# Side-chain swaps in an antibody against a TusA-related sulfurtransferase

The surface this antibody Fv covers runs from the first strand of its target, a TusA-related sulfurtransferase from Clostridium gasigenes, across a loop and along a helix. It mixes hydrophobic patches with scattered charges.

Target: MILIDGRGLSCPQPVVLTKKGLVEDKKGIDILVDCNTAKQNIIRYCEGVGYKVTIESKDEDILLKIRK

Starting antibody: VH: QVQLVESGGGVVQPGRSLRLSCAASGFTFDVSNDHWVRQAPGKGLEWVAVIIYDEDIKYYADSVKGRFTISRDNSKNTLYLQMNSLRAEDTAVYYCARLEIPLKISESWRYIWGQGTMVTVSS VL: DIQMTQSPSTLSASVGDRVTITCRASQSIRISLAWYQQKPGKAPKLLIYKASSLASGVPLRFSGSGSGTEFTLTISSLQPDDFATYYCQQLDIPYTFGQGTKVEIK

The predicted pose of the binder on its target:
């Protein structure tokens, strides 16, 4: 499973990386982000194209596990 | 292997226009975050504009907003900066730069710069 | 608009010295900060991204630290190739460079 580092990036770049990652592995990807806006935008995109997102938080980092 | 080459600089009078080009080689251009950065003689770096991958989202520095337009032609693998209503303070070397962010956390960012093209705005 | 303030503006040092350059943001930029080296007549070269990640091909004597509003570039033992001007840049809200720090031979 690809792990993408989306931390330190402004909108829309974390969503762009998510799109690229799902092209490379249609089964799913994991992506790290460091702000709530990136999290919400990725969730909205992924659910709109048929993926489920599981969220794990640790300190200020947010891991999104994207499957299906 | 990746190279960026700027062109289109020159000497122009205030109020005139110039179009800068940045030709990319050694890769496809359709998946990059591309920037223009300028440097006035003897001065520091100033970010000018960015165009973001496949959404064609564009941002500009306040100093150039409304006068400059960034664009990209993926069929020619070329980034452009249209500069209108030029002013003396626009005098600078203009660099194009490409930021590539890898899909794997273990790989490094790549930030490729051209060598610059000089724009001089004077009477 | 995020203002980036570097210090010092000019630094005189000898080969082998430990060199520290600081960069302060007018508001938090999390870790969205890059450091560049520029030599006269050349394009900038990326050294550090995301505040502390070393770019490919950059010598290990370079390191970055900080988050939020205060960031540091350190050269642990200055080499002849390191005499140059250094810039920070925030990448959070389109995009601001610091004014630069020139590192000169003492």
């Amino acid at each position: 499973m690809i792990l993408i580092d989306g931390r330190g990036l402004s909108c829309p770049q974390p969503v762009v990386l998510t799109k690229k990652g799902l092209v490379e592995d249609k089964k799913g990807i994991d992506i790290l982000v460091d702000c709530n806006t990136a999290k919400q935008n990725i969730i909205r995109y992924c659910e709109g194209v048929g993926y489920k997102v599981t969220i794990e938080s640790k300190d200020e980092d947010i891991l999104l596990k994207i499957r299906k | 292997q990746v190279q960026l080459v700027e062109s289109g600089g020159g000497v122009v009078q205030p109020g005139r226009s110039l179009r800068l080009s940045c030709a990319a080689s050694g890769f496809t251009f359709d998946v990059s975050n591309d920037h223009w950065v300028r440097q006035a003689p003897g001065k520091g770096l100033e970010w000018v504009a960015v165009i973001i991958y496949d959404e064609d989202i564009k941002y500009y520095a306040d100093s150039v907003k409304g006068r400059f337009t960034i664009s990209r032609d993926n069929s020619k693998n070329t980034l452009y900066l249209q500069m209108n209503s030029l002013r003396a303070e626009d005098t600078a070397v203009y660099y194009c730069a490409r930021l590539e962010i890898p899909l794997k956390i273990s790989e490094s960012w790549r930030y490729i710069w051209g060598q610059g093209t000089m724009v001089t705005v004077s009477s | 608009d995020i203002q980036m303030t570097q210090s010092p503006s000019t630094l005189s040092a000898s080969v082998g010295d430990r060199v520290t350059i600081t960069c302060r943001a007018s508001q938090s930029i999390r870790i969205s900060l890059a450091w560049y080296q520029q030599k006269p007549g050349k394009a900038p070269k990326l050294l550090i991204y995301k505040a502390s990640s070393l770019a490919s091909g950059v010598p290990l004597r370079f390191s970055g630290s900080g988050s939020g509003t205060e960031f540091t570039l350190t050269i642990s033992s200055l080499q002849p190739d390191d005499f140059a001007t250094y810039y920070c840049q925030q990448l959070d809200i389109p995009y601001t460079f610091g004014q630069g720090t020139k590192v000169e031979i003492k």

All structures and changes in binding here are computed, and none is measured at the bench. Numbering runs sequentially along each chain. Antibody residues are marked heavy or light; the others belong to the target.

At the start, heavy CDR-H2 meets target Pro12, Val16 and Lys19, while CDR-H3 reaches from Leu3 to Glu24. The light chain contacts Asp5, Gly8 and Asp34. Each design is built on the running best and compared with it.

## Design 1: heavy Ile52Val/Leu103Val, light Asp92Val

What do valines do at these positions?

Result: Predicted affinity is lower. Heavy Val52 still rests on target Pro12, heavy Val103 trades Gly21 for Ile4, and light Val92 settles against Ser10. The hydrogen bond to Gln13 passes from heavy Asn33 to light Tyr95. These exchanges reveal no clear culprit.

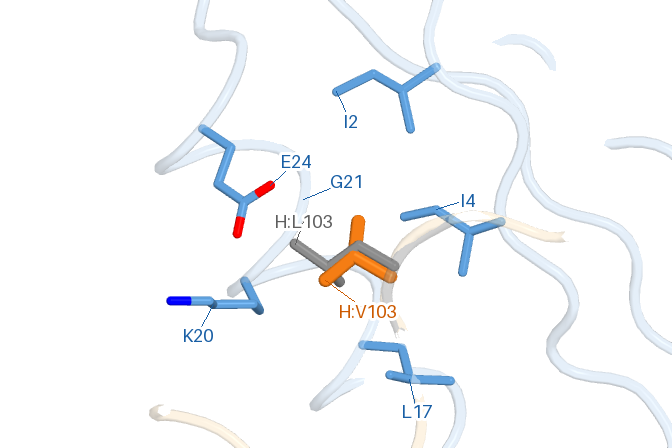
Heavy Leu103Val near target Ile4, Lys20, Gly21 and Glu24, with the old side chain gray, the new orange and target residues blue. Here and below, any dashes link polar atoms that lie close in one sampled model; only those that persist from model to model count as bonds in the text.

## Design 2: heavy Tyr53Ile/Leu103Val, light Ile31Tyr

What if one aromatic ring goes and another arrives?

Result: This design is expected to be a weaker binder. Heavy position 53 loses target Val16, and light Tyr31 only grazes Gly8. Heavy Val103 leaves Lys20, Gly21 and Glu24 for Ile4, so thinner packing on the helix may contribute.

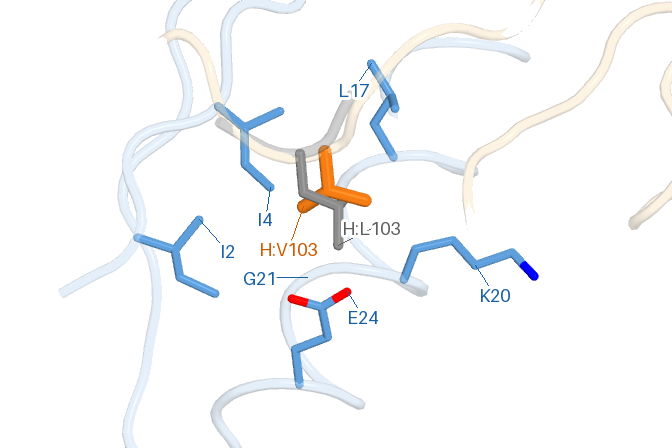
Heavy Leu103Val beside target Ile4, Lys20, Gly21 and Glu24.

## Design 3: heavy Asn33Glu/Ile52Trp, light Arg30Phe

How does the site respond to an acid and two aromatics?

Result: It is predicted to bind far more weakly. No reliable pose emerges, so the new contacts are unknown. The swaps replace the residues that hydrogen-bonded to target Gln13, packed against Pro12 and formed a salt bridge with Asp34.

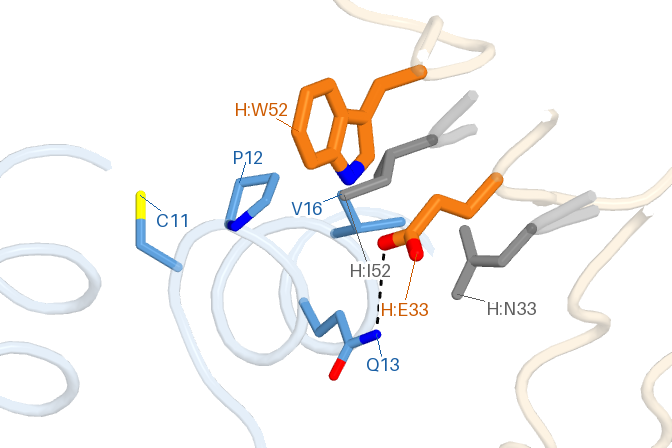
Heavy Ile52Trp and Asn33Glu near target Pro12, Gln13 and Val16.

## Design 4: heavy Leu103Ile, light Arg30Asn

What comes of an isomer and a neutral amide?

Result: Predicted affinity falls sharply, and the complex cannot be placed with confidence. Light Asn30 lacks the charge that paired with target Asp34. Heavy Ile103 branches nearer the backbone than leucine, which may suit the helix less well.

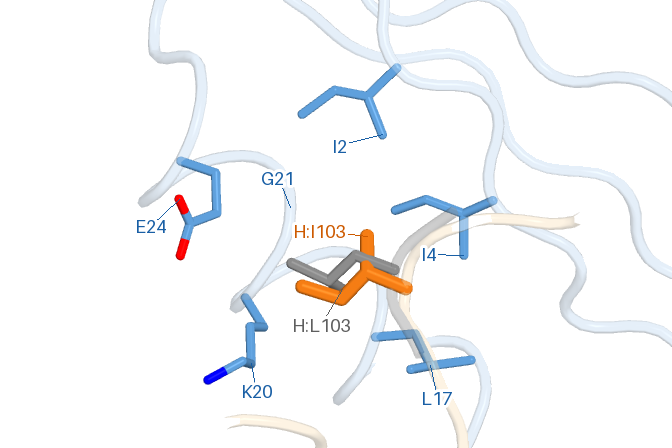
Heavy Leu103Ile near target Lys20, Gly21 and Glu24.

## Design 5: heavy Ile101Leu/Lys104Arg

Do conservative swaps in CDR-H3 matter?

Result: The pair is predicted to improve binding. Heavy Leu101 keeps target Leu9 and exchanges Leu17 for Gln13. Where heavy Lys104 only brushed Leu3, arginine lies against Ile2 and forms a salt bridge with Glu24. Its longer reach plausibly helps, though neither swap is tested alone. Both carry forward into the new running best.

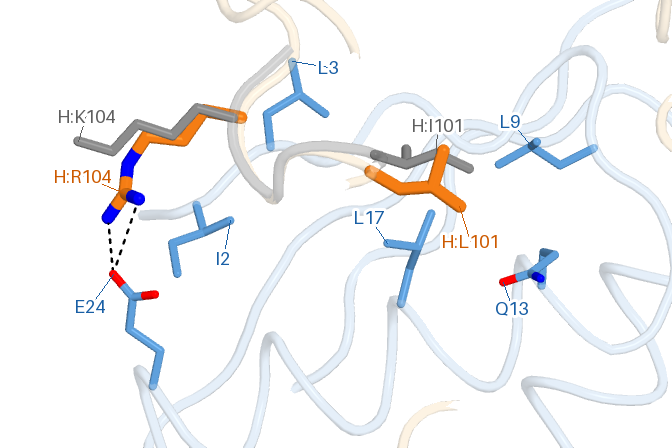
Heavy Ile101Leu and Lys104Arg with target Ile2, Leu9, Gln13, Leu17 and Glu24.

## Design 6: heavy Ile52Arg, light Asp92Thr

What happens with different polar groups facing the target loop?

Result: Weaker binding is predicted. Heavy Arg52 hydrogen-bonds to target Ser10 and the Cys11 backbone but gives up Pro12 and Val16. Light Thr92 loses the hydrogen bond that aspartate makes to Ser10 in the running best. The new bonds apparently do not repay these losses.

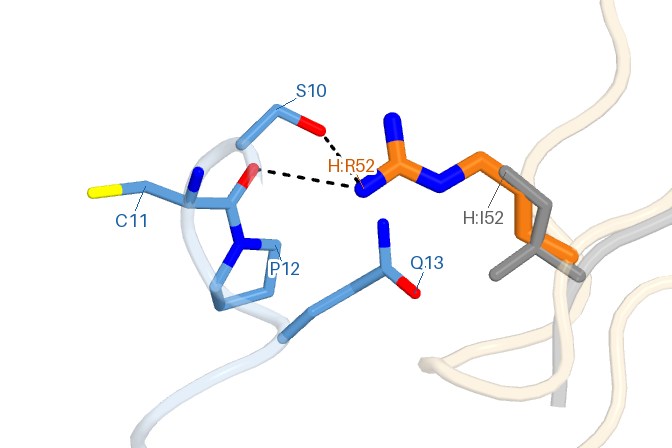
Heavy Ile52Arg near target Ser10, Cys11 and Pro12, with the old binder laid onto the new pose.

## Design 7: heavy Leu101Tyr/Ile105Gln

How does CDR-H3 take to polar side chains?

Result: Predicted affinity is much lower. Heavy Tyr101 adds target Leu17, and heavy Gln105 keeps its backbone hydrogen bond to Leu3 and its packing. Elsewhere, heavy Ile52 loses Val16 and heavy Leu103 loses Gly21. Burying polar groups against leucines may be costly, but the contacts alone do not explain so large a drop.

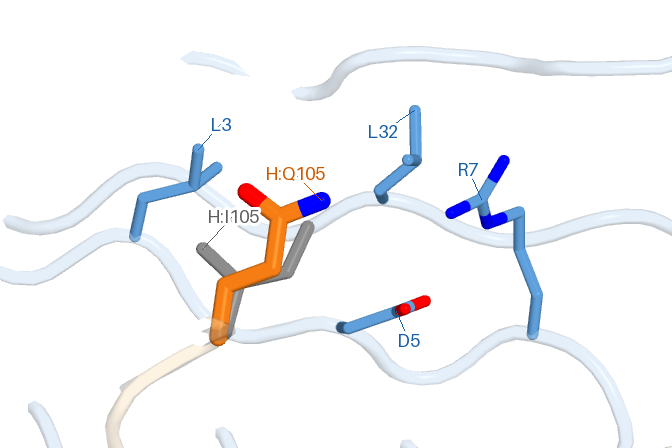
Heavy Ile105Gln with target Leu3, Asp5, Arg7 and Leu32.

## Design 8: heavy Leu101Phe, light Leu91Ser

What follows when one leucine grows and another shrinks?

Result: Expect a far weaker binder. Heavy Phe101 keeps target Leu9 but loses Gln13, and heavy Ile52 slips off Val16. Light position 91 only skims the loop, before and after. With the tyrosine result, this suggests that rings fit poorly at heavy 101.

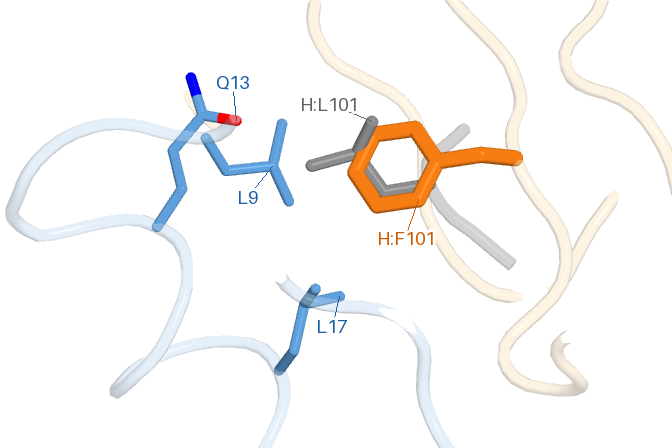
Heavy Leu101Phe with target Leu9, Gln13 and Leu17.

## Design 9: heavy Ile52Asn/Arg104Ile, light Asp92Gln

What if a hydrophobic group moves and two charges go?

Result: These swaps are predicted to impair binding severely. Heavy Asn52 loses target Pro12 and hardly reaches Val16. Heavy Ile104 gives up Ile2 and the Glu24 salt bridge, while light Gln92 loses the hydrogen bond to Ser10. The cost may well be shared.

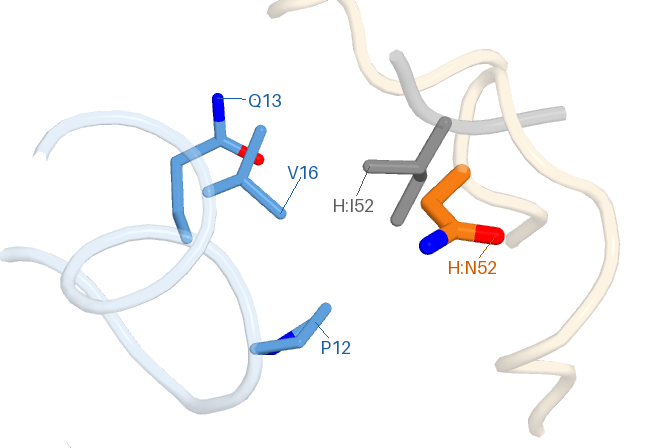
Heavy Ile52Asn near target Pro12, Gln13 and Val16.

## Design 10: heavy Leu103Lys/Arg104Ser

What does shifting the positive charge by one position do?

Result: The design is predicted to bind much more weakly. Heavy Lys103 takes over the salt bridge with target Glu24 but loses Lys20 and Gly21, and heavy Ser104 loses Ile2. The charge pair seems insufficient without the surrounding packing.

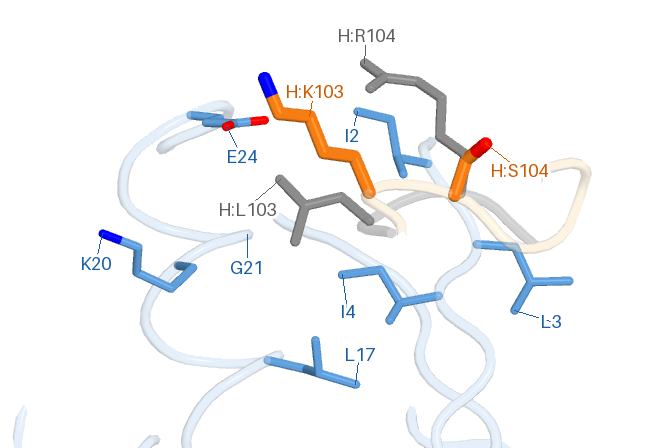
Heavy Leu103Lys and Arg104Ser with target Ile2, Lys20, Gly21 and Glu24.

## Design 11: heavy Ile105Lys, light Ile31Leu/Lys50Asn

What if the lysine near target Asp5 comes from the heavy chain?

Result: Predicted affinity drops steeply. Heavy Lys105 keeps the backbone bond to target Leu3 but sits near the like-charged Arg7. Light Asn50 trades the Asp5 salt bridge for a hydrogen bond to the Arg7 backbone, and light Leu31 loosens from Gly8. Poorer charge matching is a plausible cause.

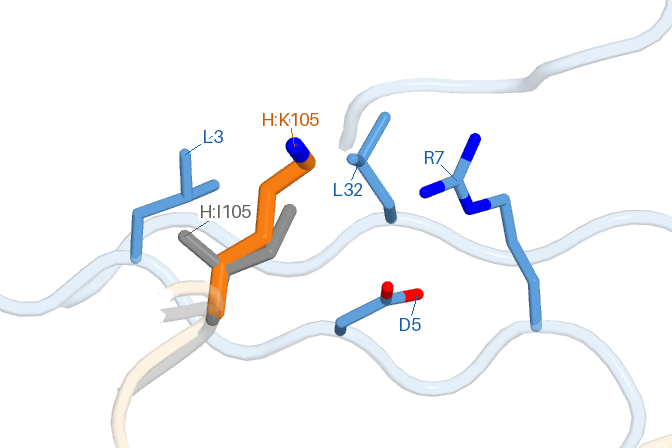
Heavy Ile105Lys with target Leu3, Asp5, Arg7 and Leu32.

## Design 12: light Arg30His/Ser32Asp

How does a more negative CDR-L1 fare?

Result: A much weaker binder is expected. Light His30 hydrogen-bonds to target Glu60 but loses the Asp34 salt bridge and a bond to the Leu9 backbone. Light Asp32 keeps its bond to the Gly8 backbone but lies close to Asp34, which probably repels it.

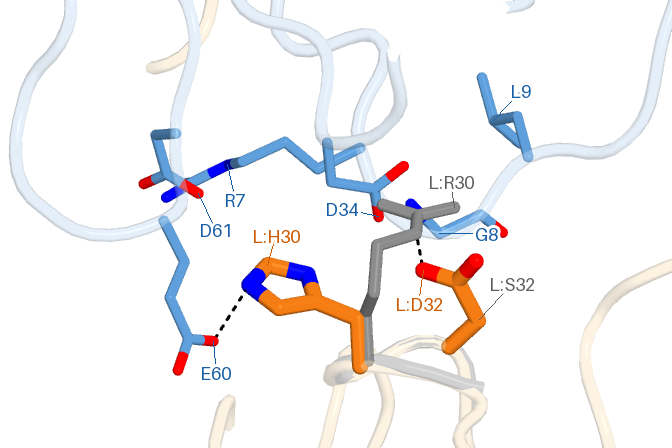
Light Arg30His and Ser32Asp near target Gly8, Leu9, Asp34 and Glu60, with the old binder laid onto the new pose.

## Design 13: heavy Ile52Asp, light Lys50Pro/Tyr95Thr

What do an acid, a proline and a threonine bring?

Result: Predicted binding is far weaker, with no trustworthy pose to inspect. Heavy Asp52 puts a charge where isoleucine covered target Pro12 and Val16, and light Pro50 cannot form a salt bridge with Asp5. Light Tyr95 had only brushed Gln13.

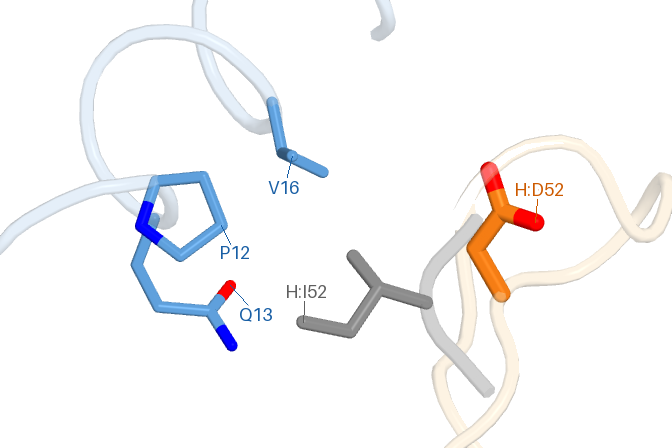
Heavy Ile52Asp near target Pro12, Gln13 and Val16, with the variant laid onto the earlier design's pose.

## Design 14: heavy Tyr53Val/Asp54Glu, light Ile93Ser

What happens when an acid lengthens and two other side chains shrink?

Result: This design is predicted to bind more tightly. Heavy Asp54 paired with target Lys19, whereas the longer glutamate both packs and forms a salt bridge with Lys20. Heavy Tyr53 was by now only grazing the helix, and neither heavy Val53 nor light Ser93 makes lasting contact. Glutamate is the likeliest contributor, though it is not isolated. All three swaps join the running best.

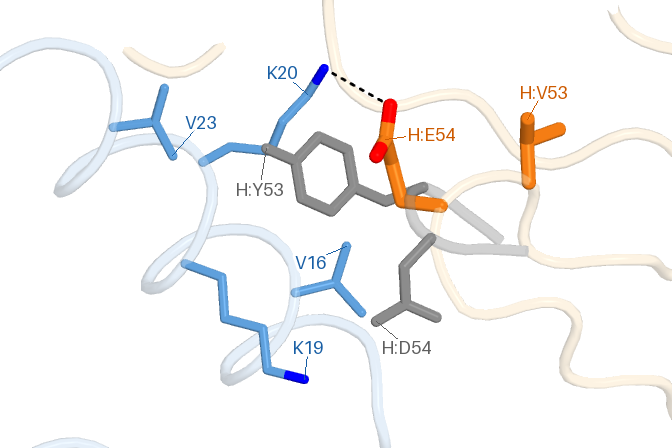
Heavy Asp54Glu and Tyr53Val near target Val16, Lys19 and Lys20.

## Design 15: heavy Ile52Phe/Glu54Gly/Leu101Val

How do a ring and two smaller residues play out?

Result: Predicted affinity is lower. Heavy Phe52 retains isoleucine's contacts with target Pro12 and Gln13, while heavy Val101 keeps Leu9 and trades Gln13 for Leu17. Heavy Gly54 abandons Lys20, the most visible loss and a plausible cause.

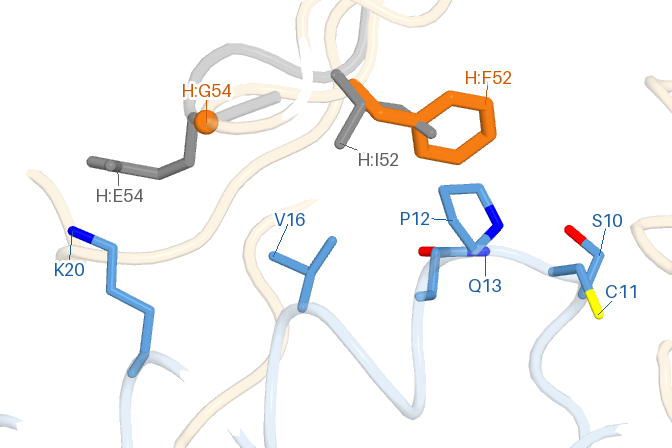
Heavy Ile52Phe and Glu54Gly with target Pro12, Gln13, Val16 and Lys20.

## The final design

Design 14 is the best overall, with a confidently modelled interface and much higher predicted affinity than the start. It carries heavy Tyr53Val/Asp54Glu/Ile101Leu/Lys104Arg and light Ile93Ser.

Final antibody: VH: QVQLVESGGGVVQPGRSLRLSCAASGFTFDVSNDHWVRQAPGKGLEWVAVIIVEEDIKYYADSVKGRFTISRDNSKNTLYLQMNSLRAEDTAVYYCARLELPLRISESWRYIWGQGTMVTVSS VL: DIQMTQSPSTLSASVGDRVTITCRASQSIRISLAWYQQKPGKAPKLLIYKASSLASGVPLRFSGSGSGTEFTLTISSLQPDDFATYYCQQLDSPYTFGQGTKVEIK

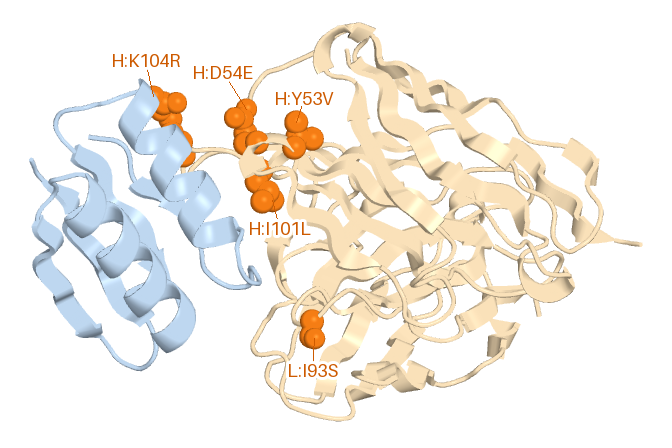
The final complex, with the target pale blue, the binder pale orange and side chains that differ from the start as orange spheres.

## What this target wants

Because swaps come in groups, single-position preferences are inferences. The predictions favor medium-sized aliphatic side chains at the core: heavy Ile52 on target Pro12, heavy Leu101 on Leu9 and Gln13, heavy Leu103 on Lys20 and Gly21, and heavy Ile105 along Leu3, where it also bonds backbone to backbone.

Around these, they favor long side chains of complementary charge: heavy Glu54 for target Lys20, heavy Glu55 for Lys19, heavy Arg104 for Glu24, light Arg30 for Asp34 and light Lys50 for Asp5. The small polar heavy Asn33 and light Ser32 supply hydrogen bonds to Gln13 and the Gly8 backbone.

They argue against rings or polar groups at heavy 52 and 101, replacing heavy Leu103, dropping salt bridges without replacement, and placing like charges beside target Arg7 or Asp34.